# Substitutions in a minibinder against deoxyribose-phosphate aldolase

The target is deoxyribose-phosphate aldolase.

Target sequence: MNYAKYIDHTLLKPESTRAQIDKIIEEAKEYHFKSVCVNPTHVAYSAEKLADSDVLVCTVIGFPLGASTSDVKACETKDAIAKGADEIDMVINIGALKDGRYDDVQADIEAVVEASGDKTVKVIIETVLLTDEEKVKACELSKAAGADFVKTSTGFAGGGATPEDVKLMKDTVGDALEVKASGGVRNLADFQAMLDAGATRVGASAGVQIMQGLEADTDY

Starting binder: QPWDVSTLTDDQILRQIRRIAFRLARAAQGSNPRAAARGGSGSPRDRERDERRLRVLLAEYARRQ

Every structure and every effect on binding described here comes from computation, not experiment.

## D46E

With D46E, predicted binding rises, and this variant becomes the working design. On binder helix 3, Asp46 sits near the like-charged target Glu178. The longer glutamate forms salt bridges with target Lys34 and Arg201, which probably outweigh having target Glu87 nearby.

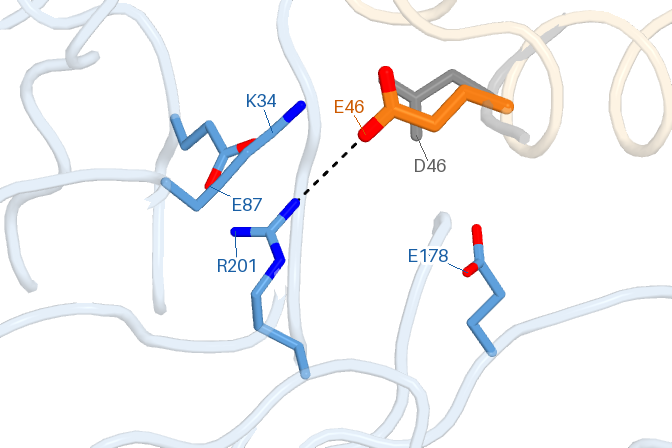
D46E beside target Lys34, Glu87, Glu178 and Arg201, with the old side chain gray, the new one orange and target residues blue. Each close-up shows one of several predicted models, with close polar atoms joined by dashes; a bond that most other predictions lack is treated as absent in the text.

## T7D, A35E, R38Q and G39S

The variant with T7D, A35E, R38Q and G39S looks like a better binder in the model and is carried forward. On helix 2, Gln38 gives up the arginine's backbone hydrogen bonds and its salt bridge to target Asp86, but binder Arg34 takes over that bridge. The other new residues make little or no contact, and none of the four can be credited individually.

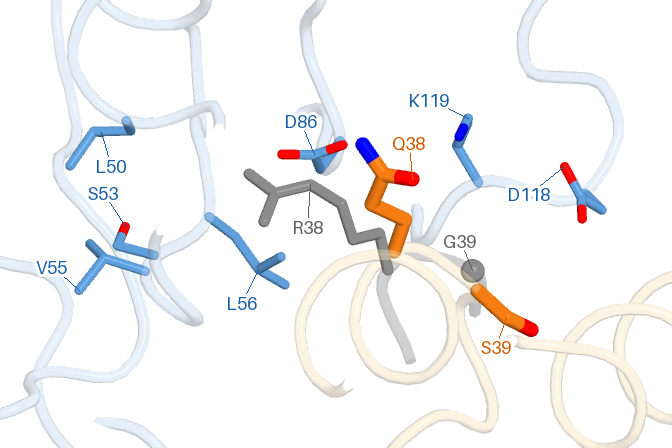
R38Q and G39S near target Leu56, Asp86 and Asp118.

## R19N

In the R19N variant, the predicted interaction is greatly weakened. From helix 1, Arg19 lies against target Val113, hydrogen-bonds to the backbone of Gly117, Lys119 and Gly146, and pairs with Asp148. Asparagine, apparently too short and lacking the charge, only grazes the site. Arg19 stays.

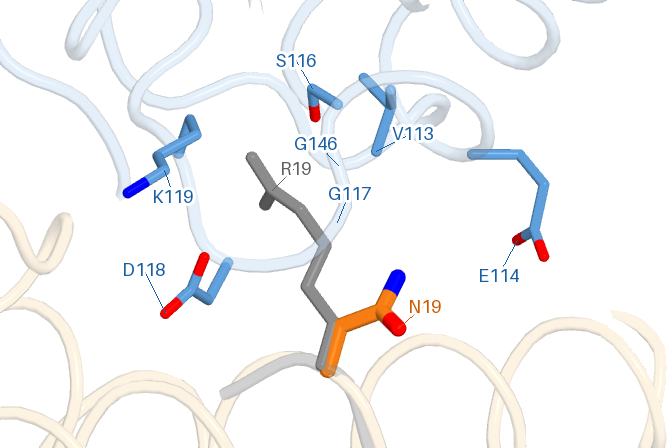
R19N beside target Val113, Gly117, Lys119 and Gly146.

## S31A, Q38N, E51R and A59R

Given S31A, Q38N, E51R and A59R, computed binding drops, so the working design stands. Only position 38 touches the target, moving from Asp86 to Lys34, Asp54 and Leu56. Binder Arg34 meanwhile loses target Ala51 and Val55, a rearrangement that may cost more than Asn38 gains.

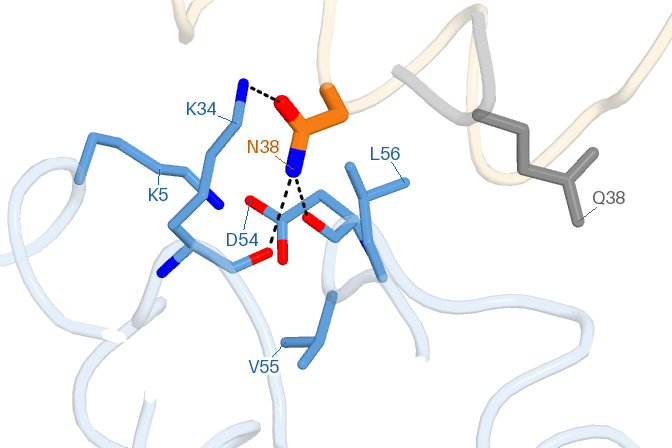
Q38N near target Lys34, Asp54 and Leu56, with the old binder laid onto the new pose.

## F22S, R34N, G40S and R45E

Combining F22S, R34N, G40S and R45E gives a far worse predicted binder, which is set aside. Ser22 adds a hydrogen bond to target Asp118, and Ser40 just brushes Leu56, but Asn34 and Glu45 make no steady contact. Losing Arg34's hold on target Leu50, Ala51, Val55 and Asp86 is a plausible cause, though it is not isolated.

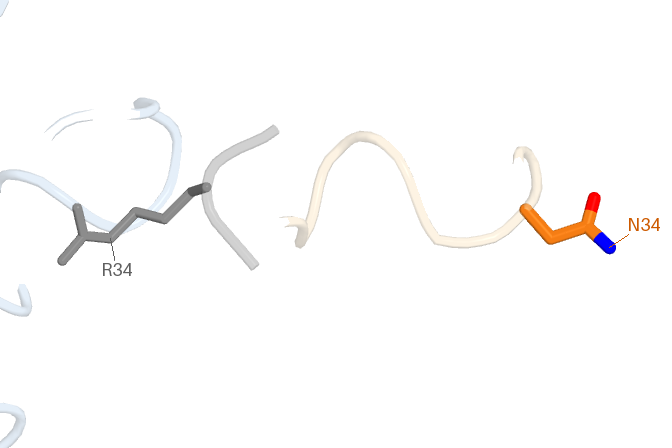
R34N, with the old binder laid onto the new pose and no target residue close enough to draw.

## R19F, A37D, G40D and R53Q

With R19F, A37D, G40D and R53Q, the modelled interaction is much weaker, and the variant is dropped. It has no reliable placement, so I can only reason from the old contacts. Both arginines pair with target Asp148 and donate hydrogen bonds to the nearby backbone; phenylalanine can do neither, and glutamine has no charge.

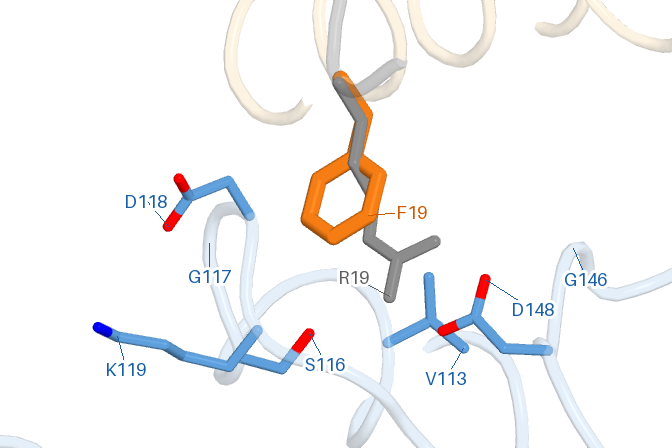
R19F near target Val113, Gly146 and Asp148, with the variant laid onto the earlier pose.

## L8D, F22M, R23S and R52N

Predicted binding falls sharply with L8D, F22M, R23S and R52N, and none is kept. Again the docking is uncertain. The substitutions remove the leucine resting on target Ala144, the ring against Asp118, Arg23's bonds to Asp118, Lys119 and Asp148, and Arg52's contact with Asp175. Any of these losses could contribute.

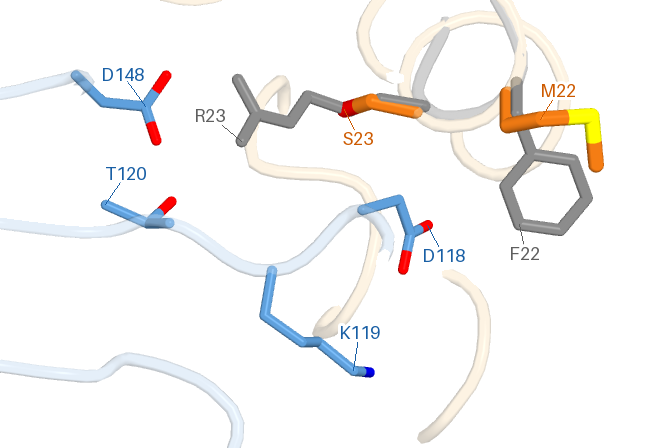
R23S and F22M near target Asp118, Lys119 and Asp148, with the variant laid onto the earlier pose.

## R19A, F22I, E46R and R49G

The R19A, F22I, E46R and R49G variant looks far worse computationally and is discarded. The model cannot settle on a complex. Losing Arg19 may suffice, but Arg49's salt bridges to target Asp148 and Glu178 also go, and an arginine at 46 would face the positive target Lys34 and Arg201.

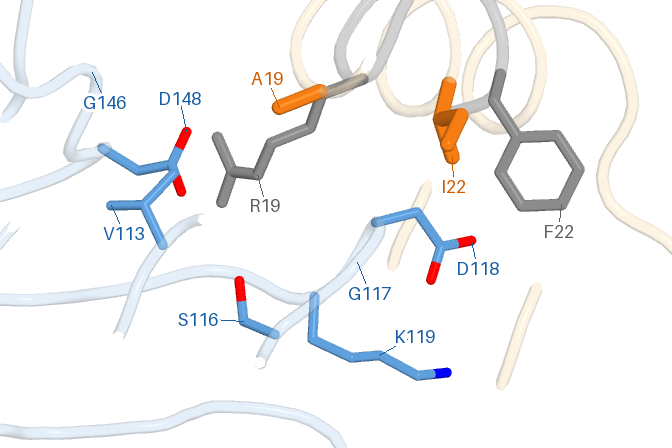
R19A and F22I near target Val113, Asp118 and Asp148.

## Q16A

In the Q16A variant, the predicted interaction is weakened, so Gln16 stays. This helix 1 glutamine hydrogen-bonds to the backbone of target Ala144 and rests on Gly146, while alanine reaches neither. Binder Arg52 and Arg53 lose contacts too, suggesting that Gln16 helps seat helix 3.

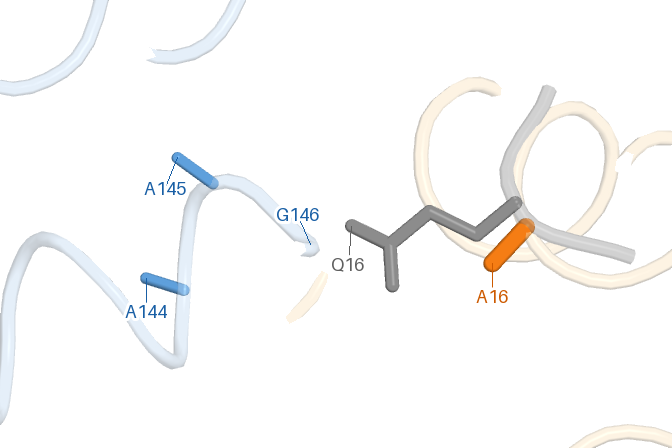
Q16A beside target Ala144, Ala145 and Gly146.

## W3F, F22S and G30A

Given W3F, F22S and G30A, computed binding rises, making this the working design. In the N-terminal loop, the smaller ring keeps target Ala176 and trades Lys143 for Asp175, while the backbone of binder Asp4 picks up Lys143. Ser22 hydrogen-bonds to target Asp118, plausibly suiting a carboxylate better than phenylalanine does, and Ala30 makes no steady contact. The gain belongs to the set, and comes despite lost contacts with target Glu110 and Ala144.

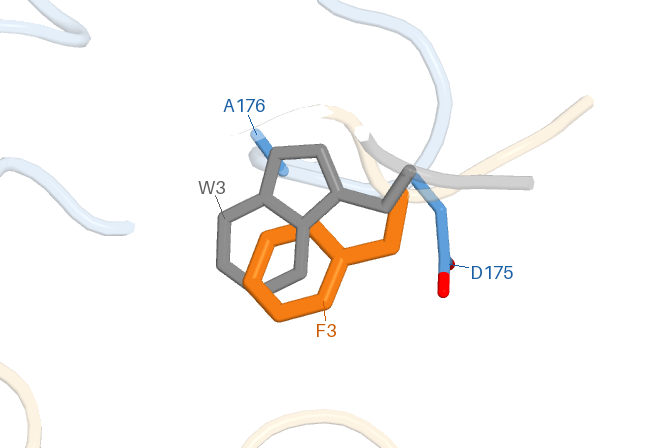
W3F beside target Asp175 and Ala176, with the old binder laid onto the new pose.

## P2E, S22R, P33A and Q38N

The variant carrying P2E, S22R, P33A and Q38N is predicted to bind far worse and is not retained. Arg22 loses the serine's hydrogen bond and, despite its favorable charge, hardly meets target Asp118. Asn38 still bonds to target Asp86 and adds Lys119, but leaves Leu56. The prolines make little contact, though replacing them could loosen the binder's backbone.

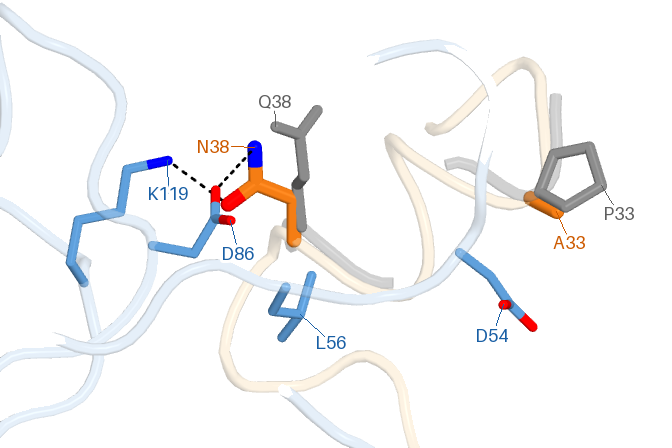
Q38N and P33A near target Asp54, Leu56, Asp86 and Lys119.

## S22T, R23K and R34H

With S22T, R23K and R34H, the modelled interaction is greatly weakened, and the working design is unchanged. The binder shifts on the target. Thr22 loses the hydrogen bond to target Asp118, and Lys23 keeps the Asp148 salt bridge but not the backbone bonds to Asp118 and Lys119. His34 keeps its backbone bonds, but meets target Asp86 through a hydrogen bond rather than a salt bridge. Conservative swaps may thus lose needed geometry or charge.

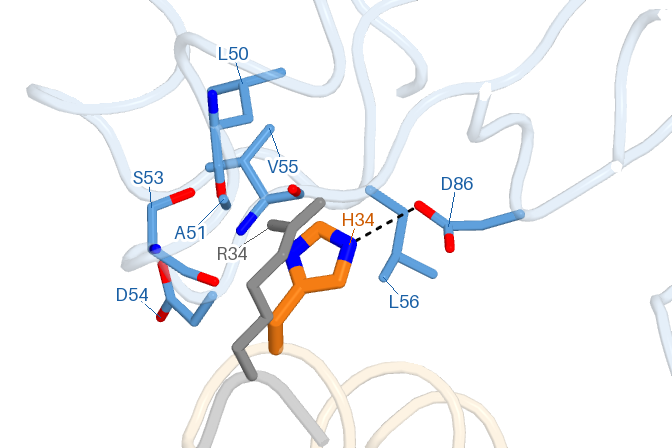
R34H beside target Leu50, Ser53, Val55 and Asp86.

## R45E

Given R45E alone, predicted binding stays about level, and the substitution is not adopted here. Helix 3 loses a salt bridge to target Glu178, while binder Arg15 gains contacts with target Glu110 and Ala145. Arg45 therefore seems dispensable.

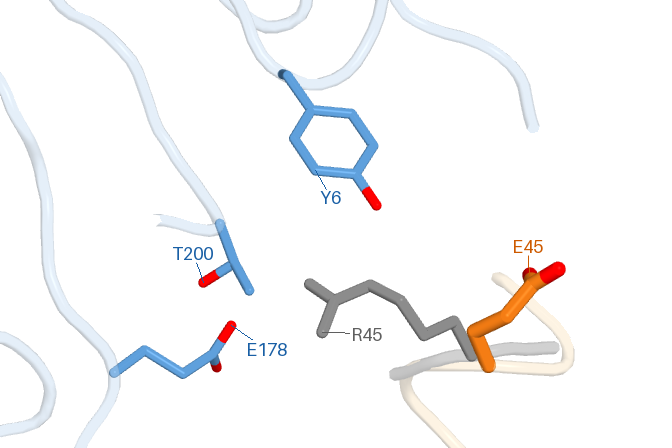
R45E near target Tyr6, Glu178 and Thr200.

## V5A, Q29A, A36L and R45E

The V5A, Q29A, A36L and R45E variant looks like a better binder in the model and becomes the working design. None of the new side chains steadily touches the target, although binder Gln16 gains a bond to the backbone of target Lys143, and Arg49 settles against Glu178. The contacts do not clearly explain the gain; alanine and leucine might stabilize the binder's helices.

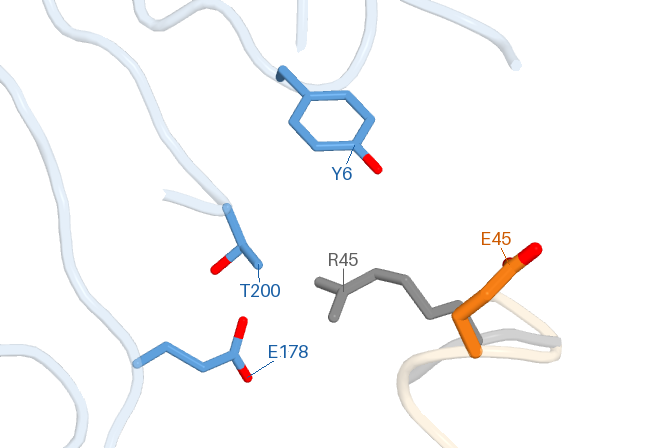
R45E in the combined variant, near target Tyr6, Glu178 and Thr200.

## R23L, R26Q, P33D and A37L

In the variant with R23L, R26Q, P33D and A37L, the computed interaction is much weaker, so it is left behind. No trustworthy arrangement emerges. Helix 1 loses the charges that pair with target Asp148 and Asp118, while Asp33 could repel target Asp54 and Leu37 could crowd Leu56.

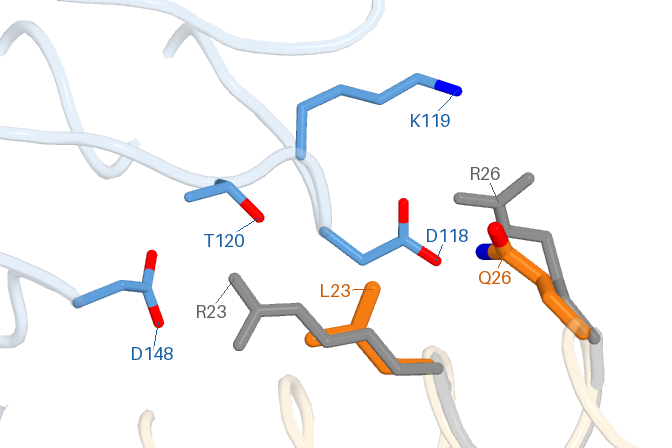
R23L and R26Q near target Asp118, Lys119 and Asp148, with the variant laid onto the earlier pose.

## D4G, Q12N, R26E and A37K

Predicted binding drops steeply with D4G, Q12N, R26E and A37K, and these are not kept. The binder moves, Gly4 loses the backbone bond to target Lys143, and Glu26 faces target Asp118 with like charge. New hydrogen bonds, from Asn12 to target Glu110 and from Lys37 to the backbone of target Leu50, Ser53 and Val55, apparently do not compensate.

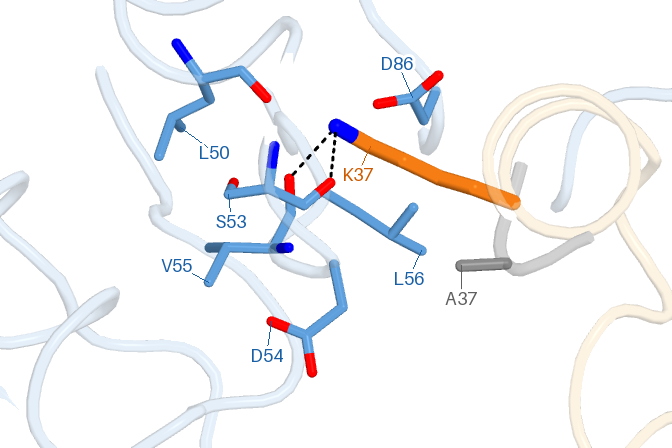
A37K beside target Leu50, Ser53, Val55 and Leu56.

## R19E

The R19E variant is a far worse predicted binder, and Arg19 remains. Glutamate loses all of the arginine's steady contacts. That makes chemical sense, since a carboxylate cannot donate hydrogen bonds to backbone carbonyls and should be repelled by target Asp148.

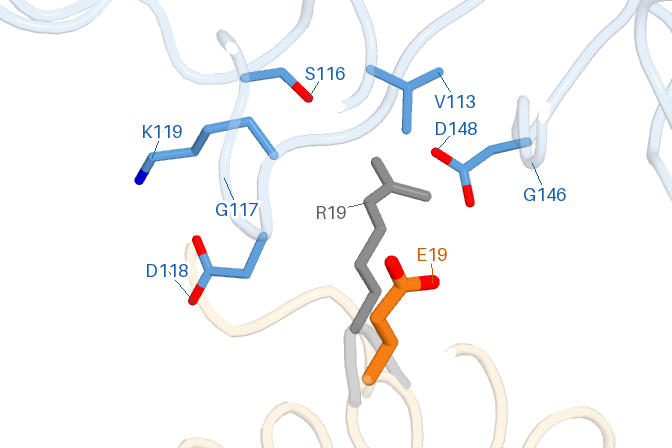
R19E near target Ser116, Gly117, Gly146 and Asp148.

## The final design and what the target favors

The best design carries W3F, V5A, T7D, F22S, Q29A, G30A, A35E, A36L, R38Q, G39S, R45E and D46E. It is predicted to bind far better than the start, with a confidently modelled interface.

Final binder: QPFDASDLTDDQILRQIRRIASRLARAAAASNPRELAQSGSGSPEERERDERRLRVLLAEYARRQ

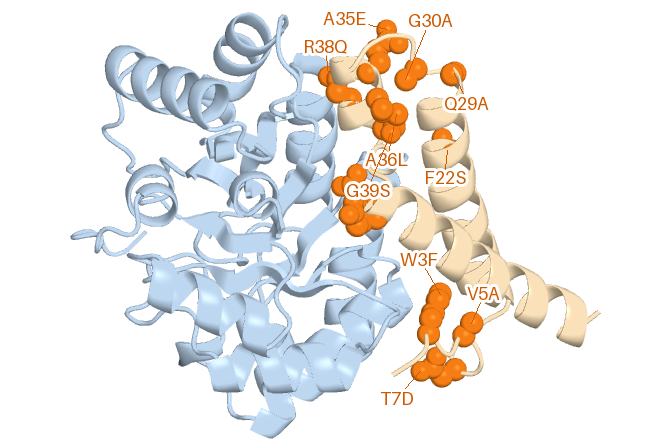
The final complex, with the target pale blue, the binder pale orange and side chains that differ from the start as orange spheres.

Above all, the predictions favor long, positive hydrogen-bond donors facing the target's carboxylates and exposed backbone. Binder Arg19, between target Val113 and Asp148, is the clearest case. Arg23 and Arg26 at target Asp148 and Asp118, Arg34 at Asp86, and Arg49, Arg52 and Arg53 at Glu178 and Asp175 fit the pattern, though they are only changed in combinations.

Single substitutions also support glutamine at binder position 16, reaching the target backbone, and glutamate at 46, facing target Lys34. Less directly, the models favor Phe3 against target Ala176, a small Ser22 at Asp118, and Ala37 and Gln38 against Leu56. Position 45 needs no positive charge.

The predictions argue against shortening or neutralizing the central arginines, placing acids opposite target Asp118 or Asp148, and assuming that lysine or histidine can stand in for arginine.